The target is the anaerobic benzoate catabolism transcriptional regulator from Pasteurellaceae.

Target sequence: MSILVPFKKWNKENGVKDKVEINKQVGASIAKYRKALGLSQAKVAEILGLSNDAISRMERGKIGLNVERLCEFATLFQCRVSDLITDSSLQPSDQIYQLDRLLNQLDDMERKKLILLIEKMIEWKN

Starting minibinder: SPAAARARARQVRIFKQIAVIIMQMWLREEEEAAGGPSEEVEEAEEREWDSFVVFLDEQLDEILPN

Predicted starting complex, target first:
Amino acid sequence: MSILVPFKKWNKENGVKDKVEINKQVGASIAKYRKALGLSQAKVAEILGLSNDAISRMERGKIGLNVERLCEFATLFQCRVSDLITDSSLQPSDQIYQLDRLLNQLDDMERKKLILLIEKMIEWKN
Amino acid sequence: SPAAARARARQVRIFKQIAVIIMQMWLREEEEAAGGPSEEVEEAEEREWDSFVVFLDEQLDEILPN
Repeated sequence: MSILVPFKKWNKENGVKDKVEINKQVGASIAKYRKALGLSQAKVAEILGLSNDAISRMERGKIGLNVERLCEFATLFQCRVSDLITDSSLQPSDQIYQLDRLLNQLDDMERKKLILLIEKMIEWKN
Repeated sequence: SPAAARARARQVRIFKQIAVIIMQMWLREEEEAAGGPSEEVEEAEEREWDSFVVFLDEQLDEILPN
């Protein structure tokens, strides 16, 4: 029985993620922050001087990111590197809270324009 | 004017943030209806996302003109 096998089991039981799980979590965070800014993978690739394939593989957790690359993403997204590393998946209740906060920043005229946008989105989606 | 440009930029930012949240909710519902995540679902979502980004930029220019 190798000492490596017990150590990997210990890590799983204590919530320590392996390299594959960490890469997928970081990649998912990058996709989340990119989409929150309304950016395509192609646009991020253009800004960072990367290929579309590289961005896609990073977001799917197929490529690990070094600290320099994480800092570049954090700068682009105007967030902290720690935000990209921690599990910060959006919950439905978090999205409802964010919508409430954003709507409260709009006056009545702006909300009327927002309703026009939402109507166009519904038409586009259907 | 610089003040008008700042006011428009603020409105564009808030509208985009709201639209993004709504689209993410729709994509989550579609993923659940498709039986959860898969590489095929993720690829389809990114294609729809790319289309949405183009659509959104166009609508923001129309609704919030310079």

All structures and binding outcomes here are computed predictions, and none comes from an experiment.

The first mutant combines Met23→Leu, Arg28→Thr and Phe52→Tyr in the binder. On the target, Met23 touches Trp124, Arg28 hydrogen-bonds to Gln95, and Phe52 lies against Met121 and Trp124. If these swaps are applied, binding is predicted to stay flat. Tyr52 keeps the ring's contacts, Leu23 only grazes Trp124, and Thr28 loses the hydrogen bond, which seems dispensable. The starting sequence remains the working design.

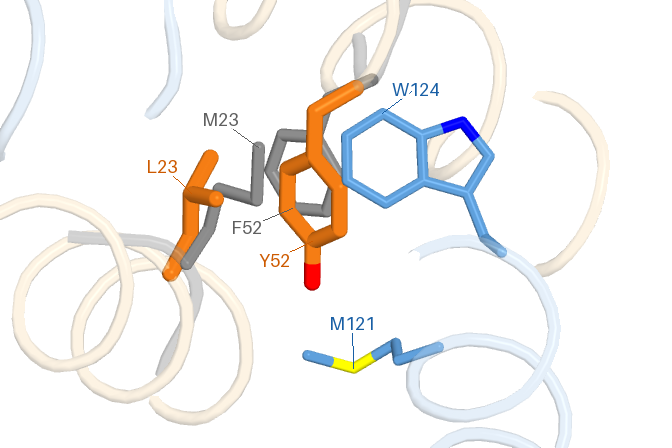
Phe52→Tyr and Met23→Leu beside target Met121 and Trp124, with old side chains gray, new ones orange and target residues blue. Here and below, any dashes link polar atoms that lie close in one sampled model; the text follows the consensus of the predictions, so the two can differ.

Next come Ile14→Arg, Ala19→Leu and Glu48→Gly. Ile14 touches target Leu102, Gln105 and Leu106, Ala19 meets Met121, and Glu48 pairs with Lys125. After these swaps, predicted affinity is about the same. Leu19 reaches target Leu114, Leu117 and Ile118, while Arg14 bonds to Gln105 and Glu110. Binder Arg10 loses those same two partners and the Glu48 salt bridge goes, so gains and losses may cancel.

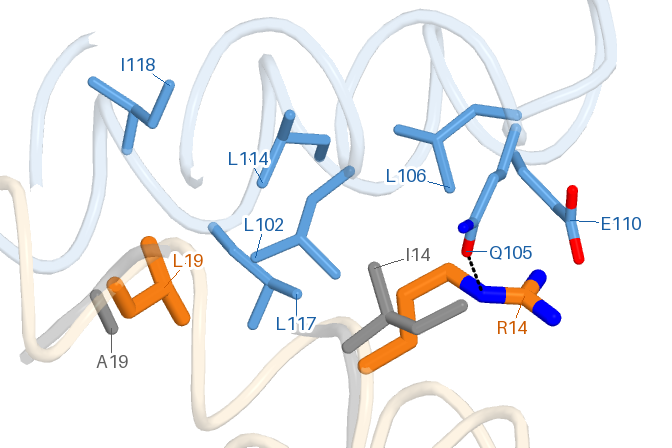
Ile14→Arg and Ala19→Leu with target Gln105, Glu110, Leu114, Leu117 and Ile118.

Ile22→Trp and Gln59→Phe replace residues resting on target Ile118 and Met121, and on Lys120, respectively. The predicted binding outlook is likely neutral. Trp22 keeps the same partners, and Phe59 adds target Leu116 and Leu117. However, binder Trp26 leaves Met121 and binder Ile63 leaves Leu117, so the larger rings may just take over their neighbors' work.

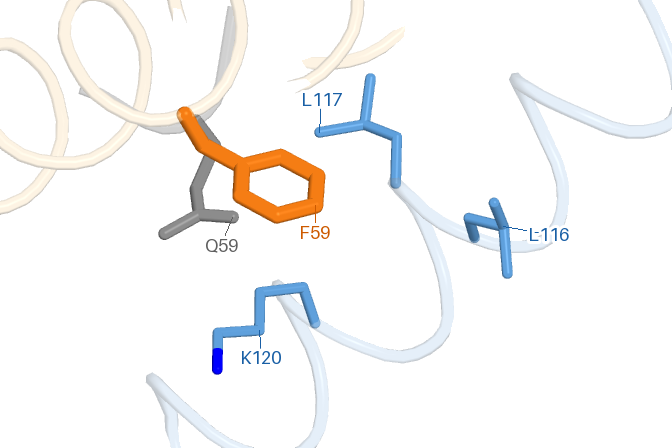
Gln59→Phe with target Leu116, Leu117 and Lys120.

Ile21→Val trims a side chain touching target Gln95 and Leu99, while Ser51→Gly removes one that skims Trp124. In the model, this form performs on a par with the working design. Val21 holds both contacts and adds target Gln98, suggesting that isoleucine's extra carbon contributes little.

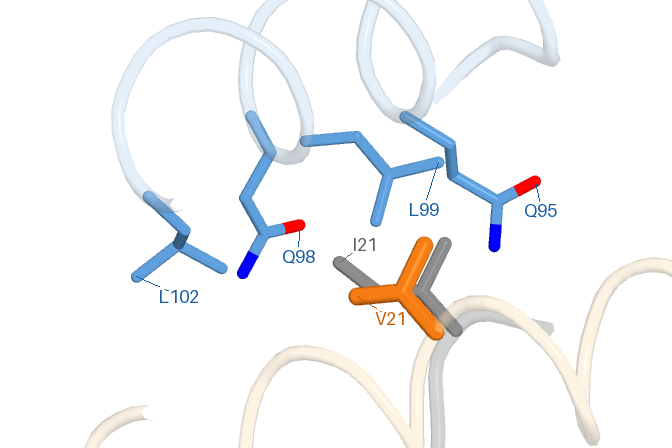
Ile21→Val among target Gln95, Gln98, Leu99 and Leu102.

Gln11→Met changes a residue that both leans on target Glu110 and hydrogen-bonds to it. If this swap is made, binding is expected to hold steady. Met11 still lies against Glu110 without the bond, which probably earns little because water can satisfy the same groups.

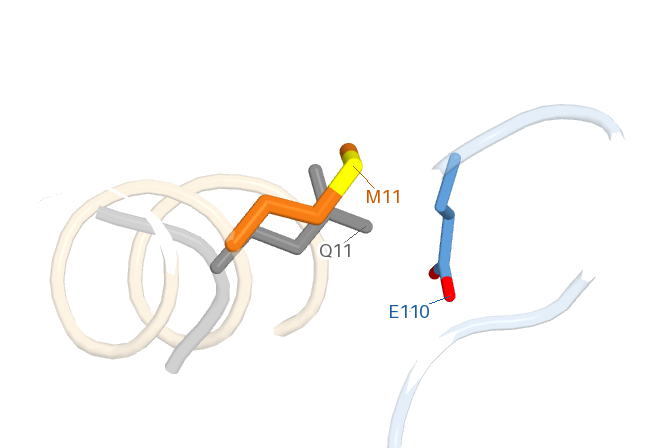
Gln11→Met beside target Glu110.

Phe55→Tyr adds a hydroxyl to a ring touching target Lys120, Met121 and Trp124. After the swap, computed affinity is essentially unchanged. Tyr55 hydrogen-bonds to the Lys120 backbone but gives up Met121, plausibly an even trade. None of the swaps so far is kept.

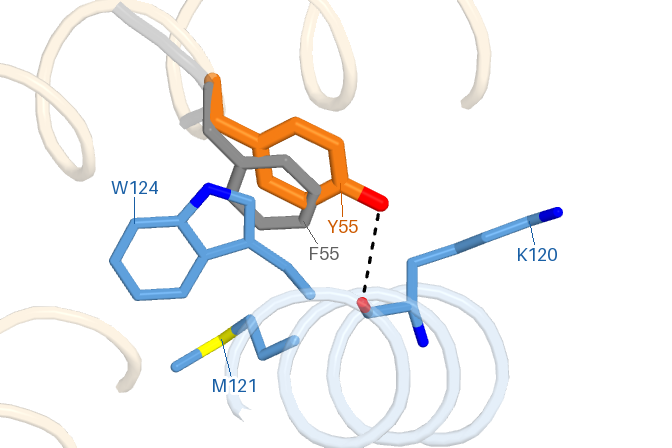
Phe55→Tyr with target Lys120, Met121 and Trp124.

The next mutant pairs Val20→Ser with Glu29→Ala. Val20 sits against target Ala36, while Glu29 has no consistent partner. The modelled binding outlook is likely positive, and this becomes the working design. Ser20 brushes target Lys35, Ala36 and Gly38, binder Ile18 gains Leu103, and binder Met23 gains Met121 and Lys125. A small polar residue may suit the backbone where this target helix ends, although the removed charge could also matter.

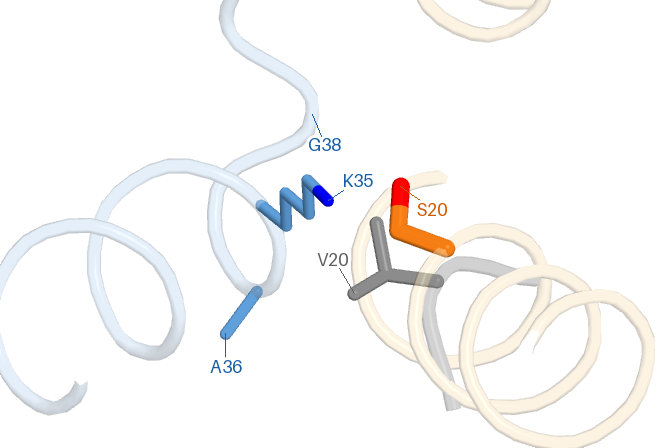
Val20→Ser near target Lys35, Ala36 and Gly38.

Gln17→Phe, Leu27→Met and Phe52→Met follow. On the target, Gln17 touches Leu102, Leu27 grazes Lys125, and Phe52 covers Met121 and Trp124. This form is predicted to perform worse than the working design. Phe17 adds target Gln98, but Met52 loses Met121, Met27 has no stable contact, and binder Arg10 loses its salt bridge to Glu110. Removing the ring at 52 is one possible cause.

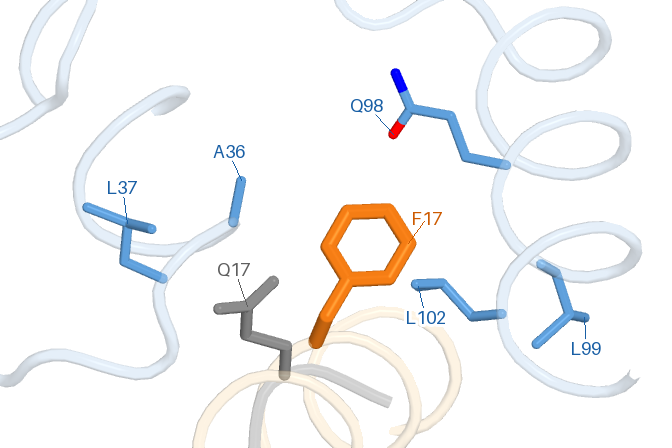
Gln17→Phe with target Ala36, Leu37, Gln98, Leu99 and Leu102.

Gln11→Ile and Glu30→Lys alter the hydrogen bond donor to target Glu110 and a salt bridge partner of target Lys125. If both are applied, predicted binding goes down. The binder shifts, with Ile11 touching target Glu110, Lys113 and Leu114, and binder Phe15 moving toward Ile118 and Met121. Lys30 now sits near the equally positive Lys125. Since methionine was tolerated at 11, repulsion is a reasonable suspect, though isoleucine's branching may contribute.

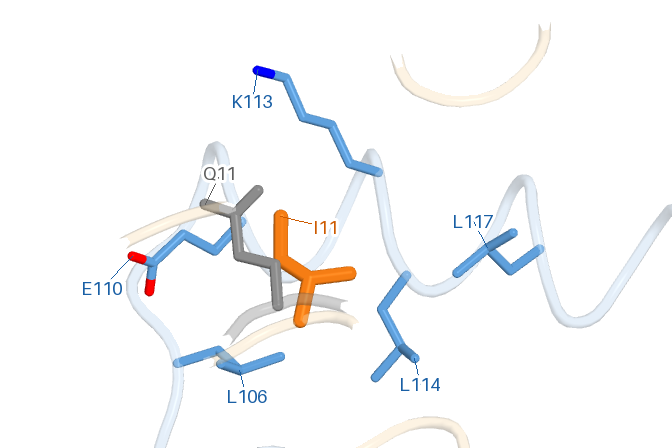
Gln11→Ile near target Glu110, Lys113 and Leu114, with the old binder overlaid on the new pose.

Ile21→Thr revisits the residue against target Gln95 and Leu99. After this swap, predicted affinity is higher, and Thr21 joins the working design. It touches the same two residues, so the contacts alone don't explain the gain. Similarly sized valine made no difference in an earlier pair of swaps, which hints that the hydroxyl suits the polar surroundings of Gln95.

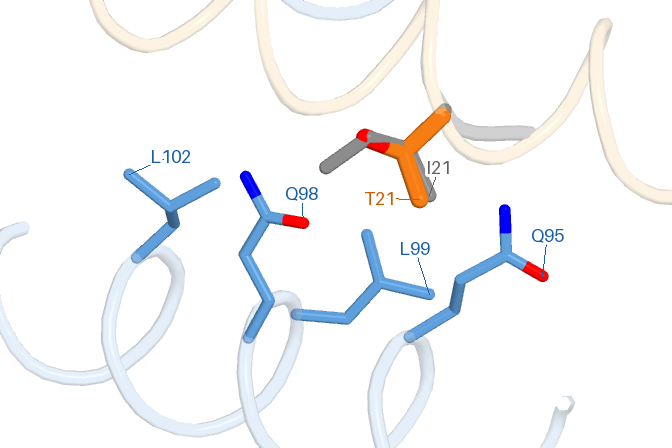
Ile21→Thr among target Gln95, Gln98, Leu99 and Leu102.

Thr21→Ile, Met25→Ile and Gln59→Glu come together. Thr21 touches target Gln95 and Leu99, Met25 touches Gln95, and Gln59 now spans Leu117 and Lys120. The computed binding outlook is likely negative. Both isoleucines keep the existing partners, while Glu59 loses Leu117 and forms no salt bridge with Lys120. Undoing the threonine probably explains at least part of the drop.

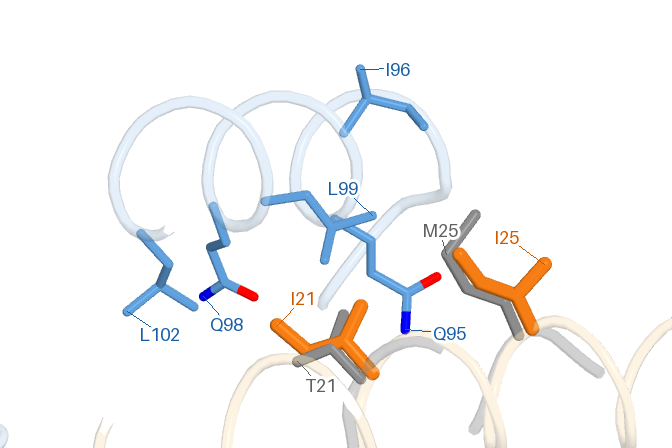
Thr21→Ile and Met25→Ile with target Gln95, Ile96, Gln98, Leu99 and Leu102.

Another triple is Phe15→Leu, Gln17→Val and Met25→Ile. Phe15 spreads over target Leu106, Glu110, Lys113, Leu114 and Leu117, Gln17 now only skims Leu102 and nearby residues, and Met25 meets Gln95. This form is modelled to perform better than the working design, and all three swaps are kept. Leu15 confines itself to Leu106 and Leu114, Val17 settles on Leu102, and Ile25 stays on Gln95, which gains a hydrogen bond from binder Gln24. Compact aliphatic residues may fit this leucine-rich surface more closely, but no single swap can be credited.

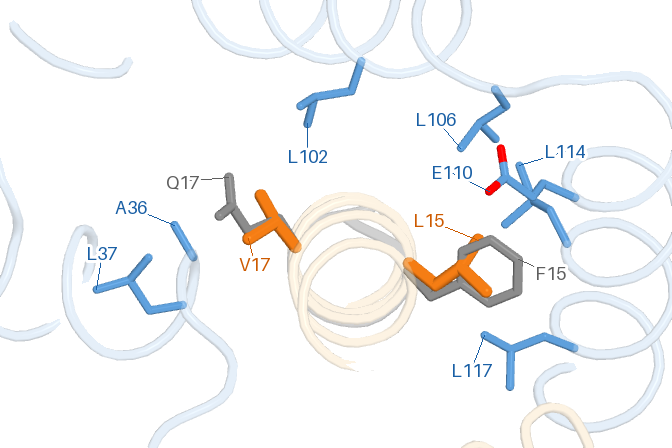
Phe15→Leu and Gln17→Val with target Leu102, Leu106, Glu110, Leu114 and Leu117.

Trp49→Val replaces a residue that lies along target Lys35 and hydrogen-bonds to the Leu39 backbone. If it is applied, binding is predicted to fall sharply. Val49 still touches Lys35, but its side chain cannot donate a hydrogen bond, and a new salt bridge from binder Glu45 to Lys35 doesn't compensate. The indole's broad face and NH probably anchor this side of the interface.

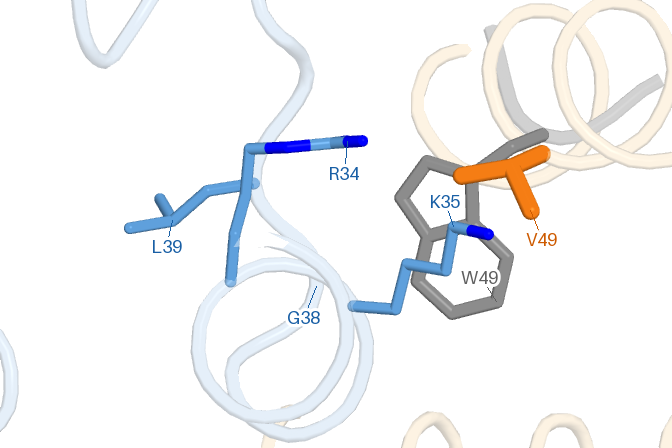
Trp49→Val beside target Arg34, Lys35, Gly38 and Leu39.

Next are Met23→Glu, Glu46→Lys and Phe52→Asn. Met23 and Phe52 both contact target Met121 and Trp124, while Glu46 bridges to target Arg34 and Lys35, near target Glu59. After these swaps, expected affinity is far lower. The binder cannot be placed reliably, so there are no new contacts to read. Plausibly, polar groups suit the greasy patch poorly and lysine repels the basic pair.

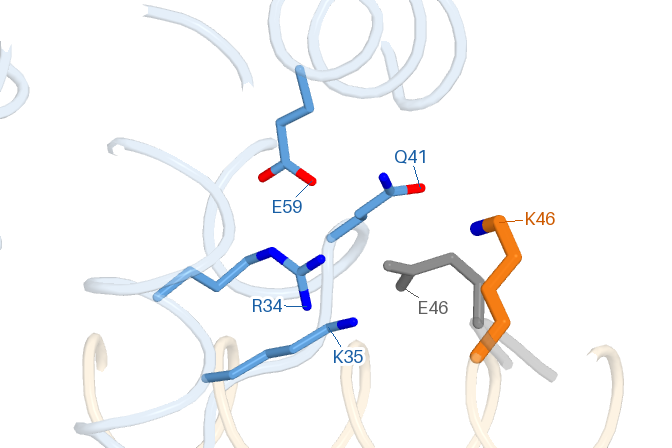
Glu46→Lys near target Arg34, Lys35, Gln41 and Glu59, with the mutant overlaid on the earlier pose.

Ala19→Phe, Ile25→Leu and Phe55→Ile make up the next mutant. On the target, Ala19 faces Leu117 and Met121, Ile25 touches Gln95, and Phe55 meets Lys120, Met121 and Trp124. The predicted binding outlook is strongly negative, again without a trustworthy bound arrangement. Leucine was tolerated at 19 earlier, but a rigid ring may not fit there, and losing the ring at 55 could matter as much.

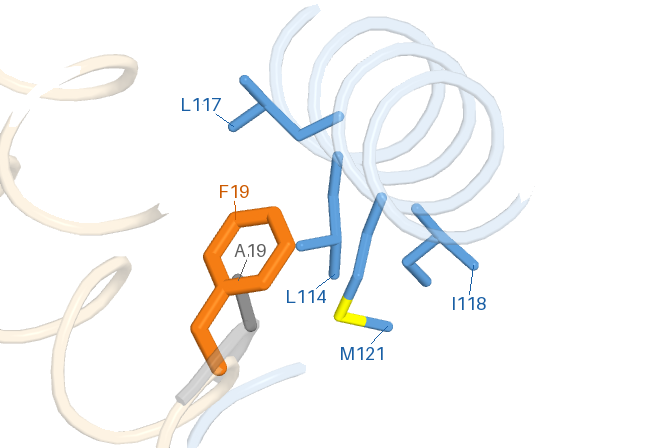
Ala19→Phe with target Leu114, Leu117, Ile118 and Met121.

Val53→Ala shrinks a residue that skims the target's Gly38 to Ser40 loop, and Leu64→Phe enlarges one in the binder's tail that touches target Lys113. This form is computed to perform far worse than the working design. Ala53 and binder Asp50 now contact Ser40, and Phe64 stays on Lys113. Meanwhile, binder Arg10 and Gln24 lose hydrogen bonds to the target backbone, and binder Leu15 leaves Leu106. Moving closer at the loop may loosen the binder's first helix.

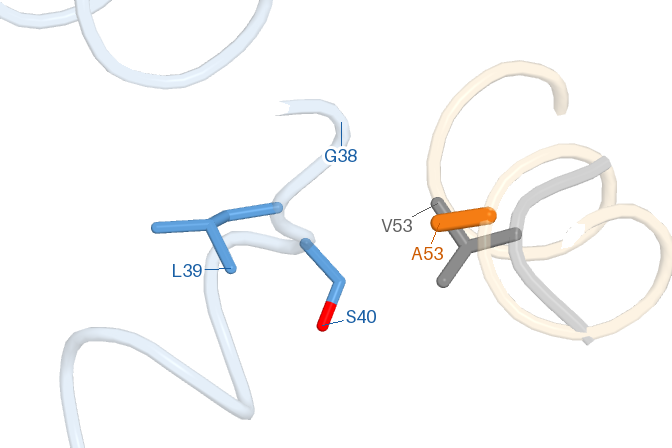
Val53→Ala beside target Gly38, Leu39 and Ser40.

Thr21→Ile now comes alone, at the position touching target Gln95 and Leu99. If it is applied, predicted binding goes down. Ile21 keeps both partners and adds target Ala36 and Gln98, so touching more is no guarantee of improvement. The result supports a preference for threonine's polarity here.

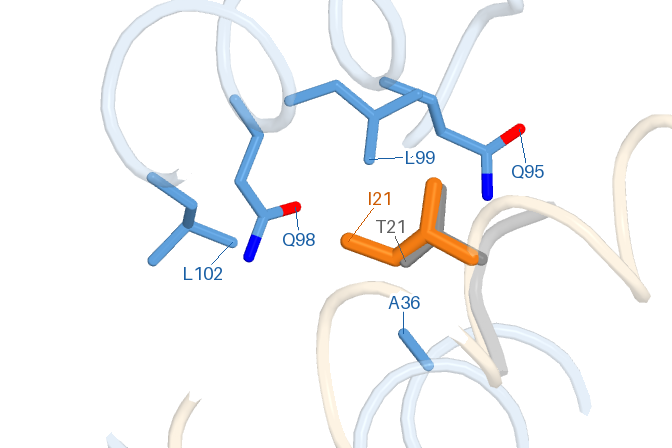
Thr21→Ile among target Ala36, Gln95, Gln98, Leu99 and Leu102.

The best design overall carries Phe15→Leu, Gln17→Val, Val20→Ser, Ile21→Thr, Met25→Ile and Glu29→Ala. It is predicted to bind far better than the start, with a confidently modelled interface.

Final sequence: SPAAARARARQVRILKVIASTIMQIWLRAEEEAAGGPSEEVEEAEEREWDSFVVFLDEQLDEILPN

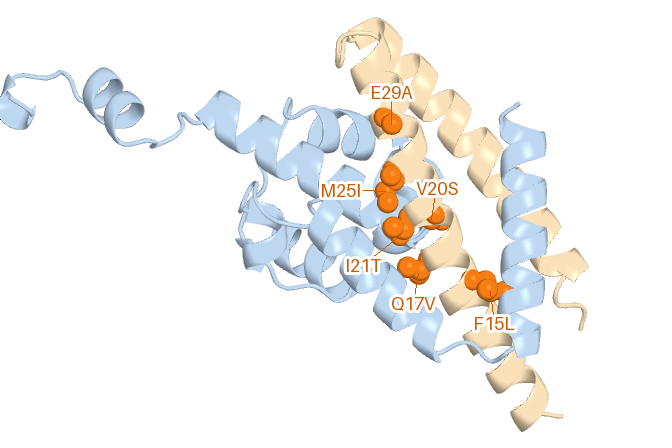
The final complex, with the target pale blue, the binder pale orange and changed side chains as orange spheres.

For this target, the predictions favor a first helix with compact hydrophobic residues at binder positions 15, 17, 18, 19 and 22, facing the target's leucines, Ile118 and Met121. Beside them, they favor small polar residues: Thr21 near target Gln95, the best-isolated gain, and Ser20, which in the final design hydrogen-bonds to the target's Gly38 backbone.

On the second helix, they favor Trp49 against target Lys35 and Leu39, and aromatic rings at 52 and 55 against Met121 and Trp124, with tyrosine tolerated. The best design also keeps binder Glu30 opposite target Lys125, and Glu46 opposite Arg34 and Lys35. The clearest things to avoid are valine at 49 and isoleucine at 21. Combined swaps also argue, less directly, against lysine at 30 or 46, strongly polar residues at 23 and 52, phenylalanine at 19, and pairing Ala53 with Phe64.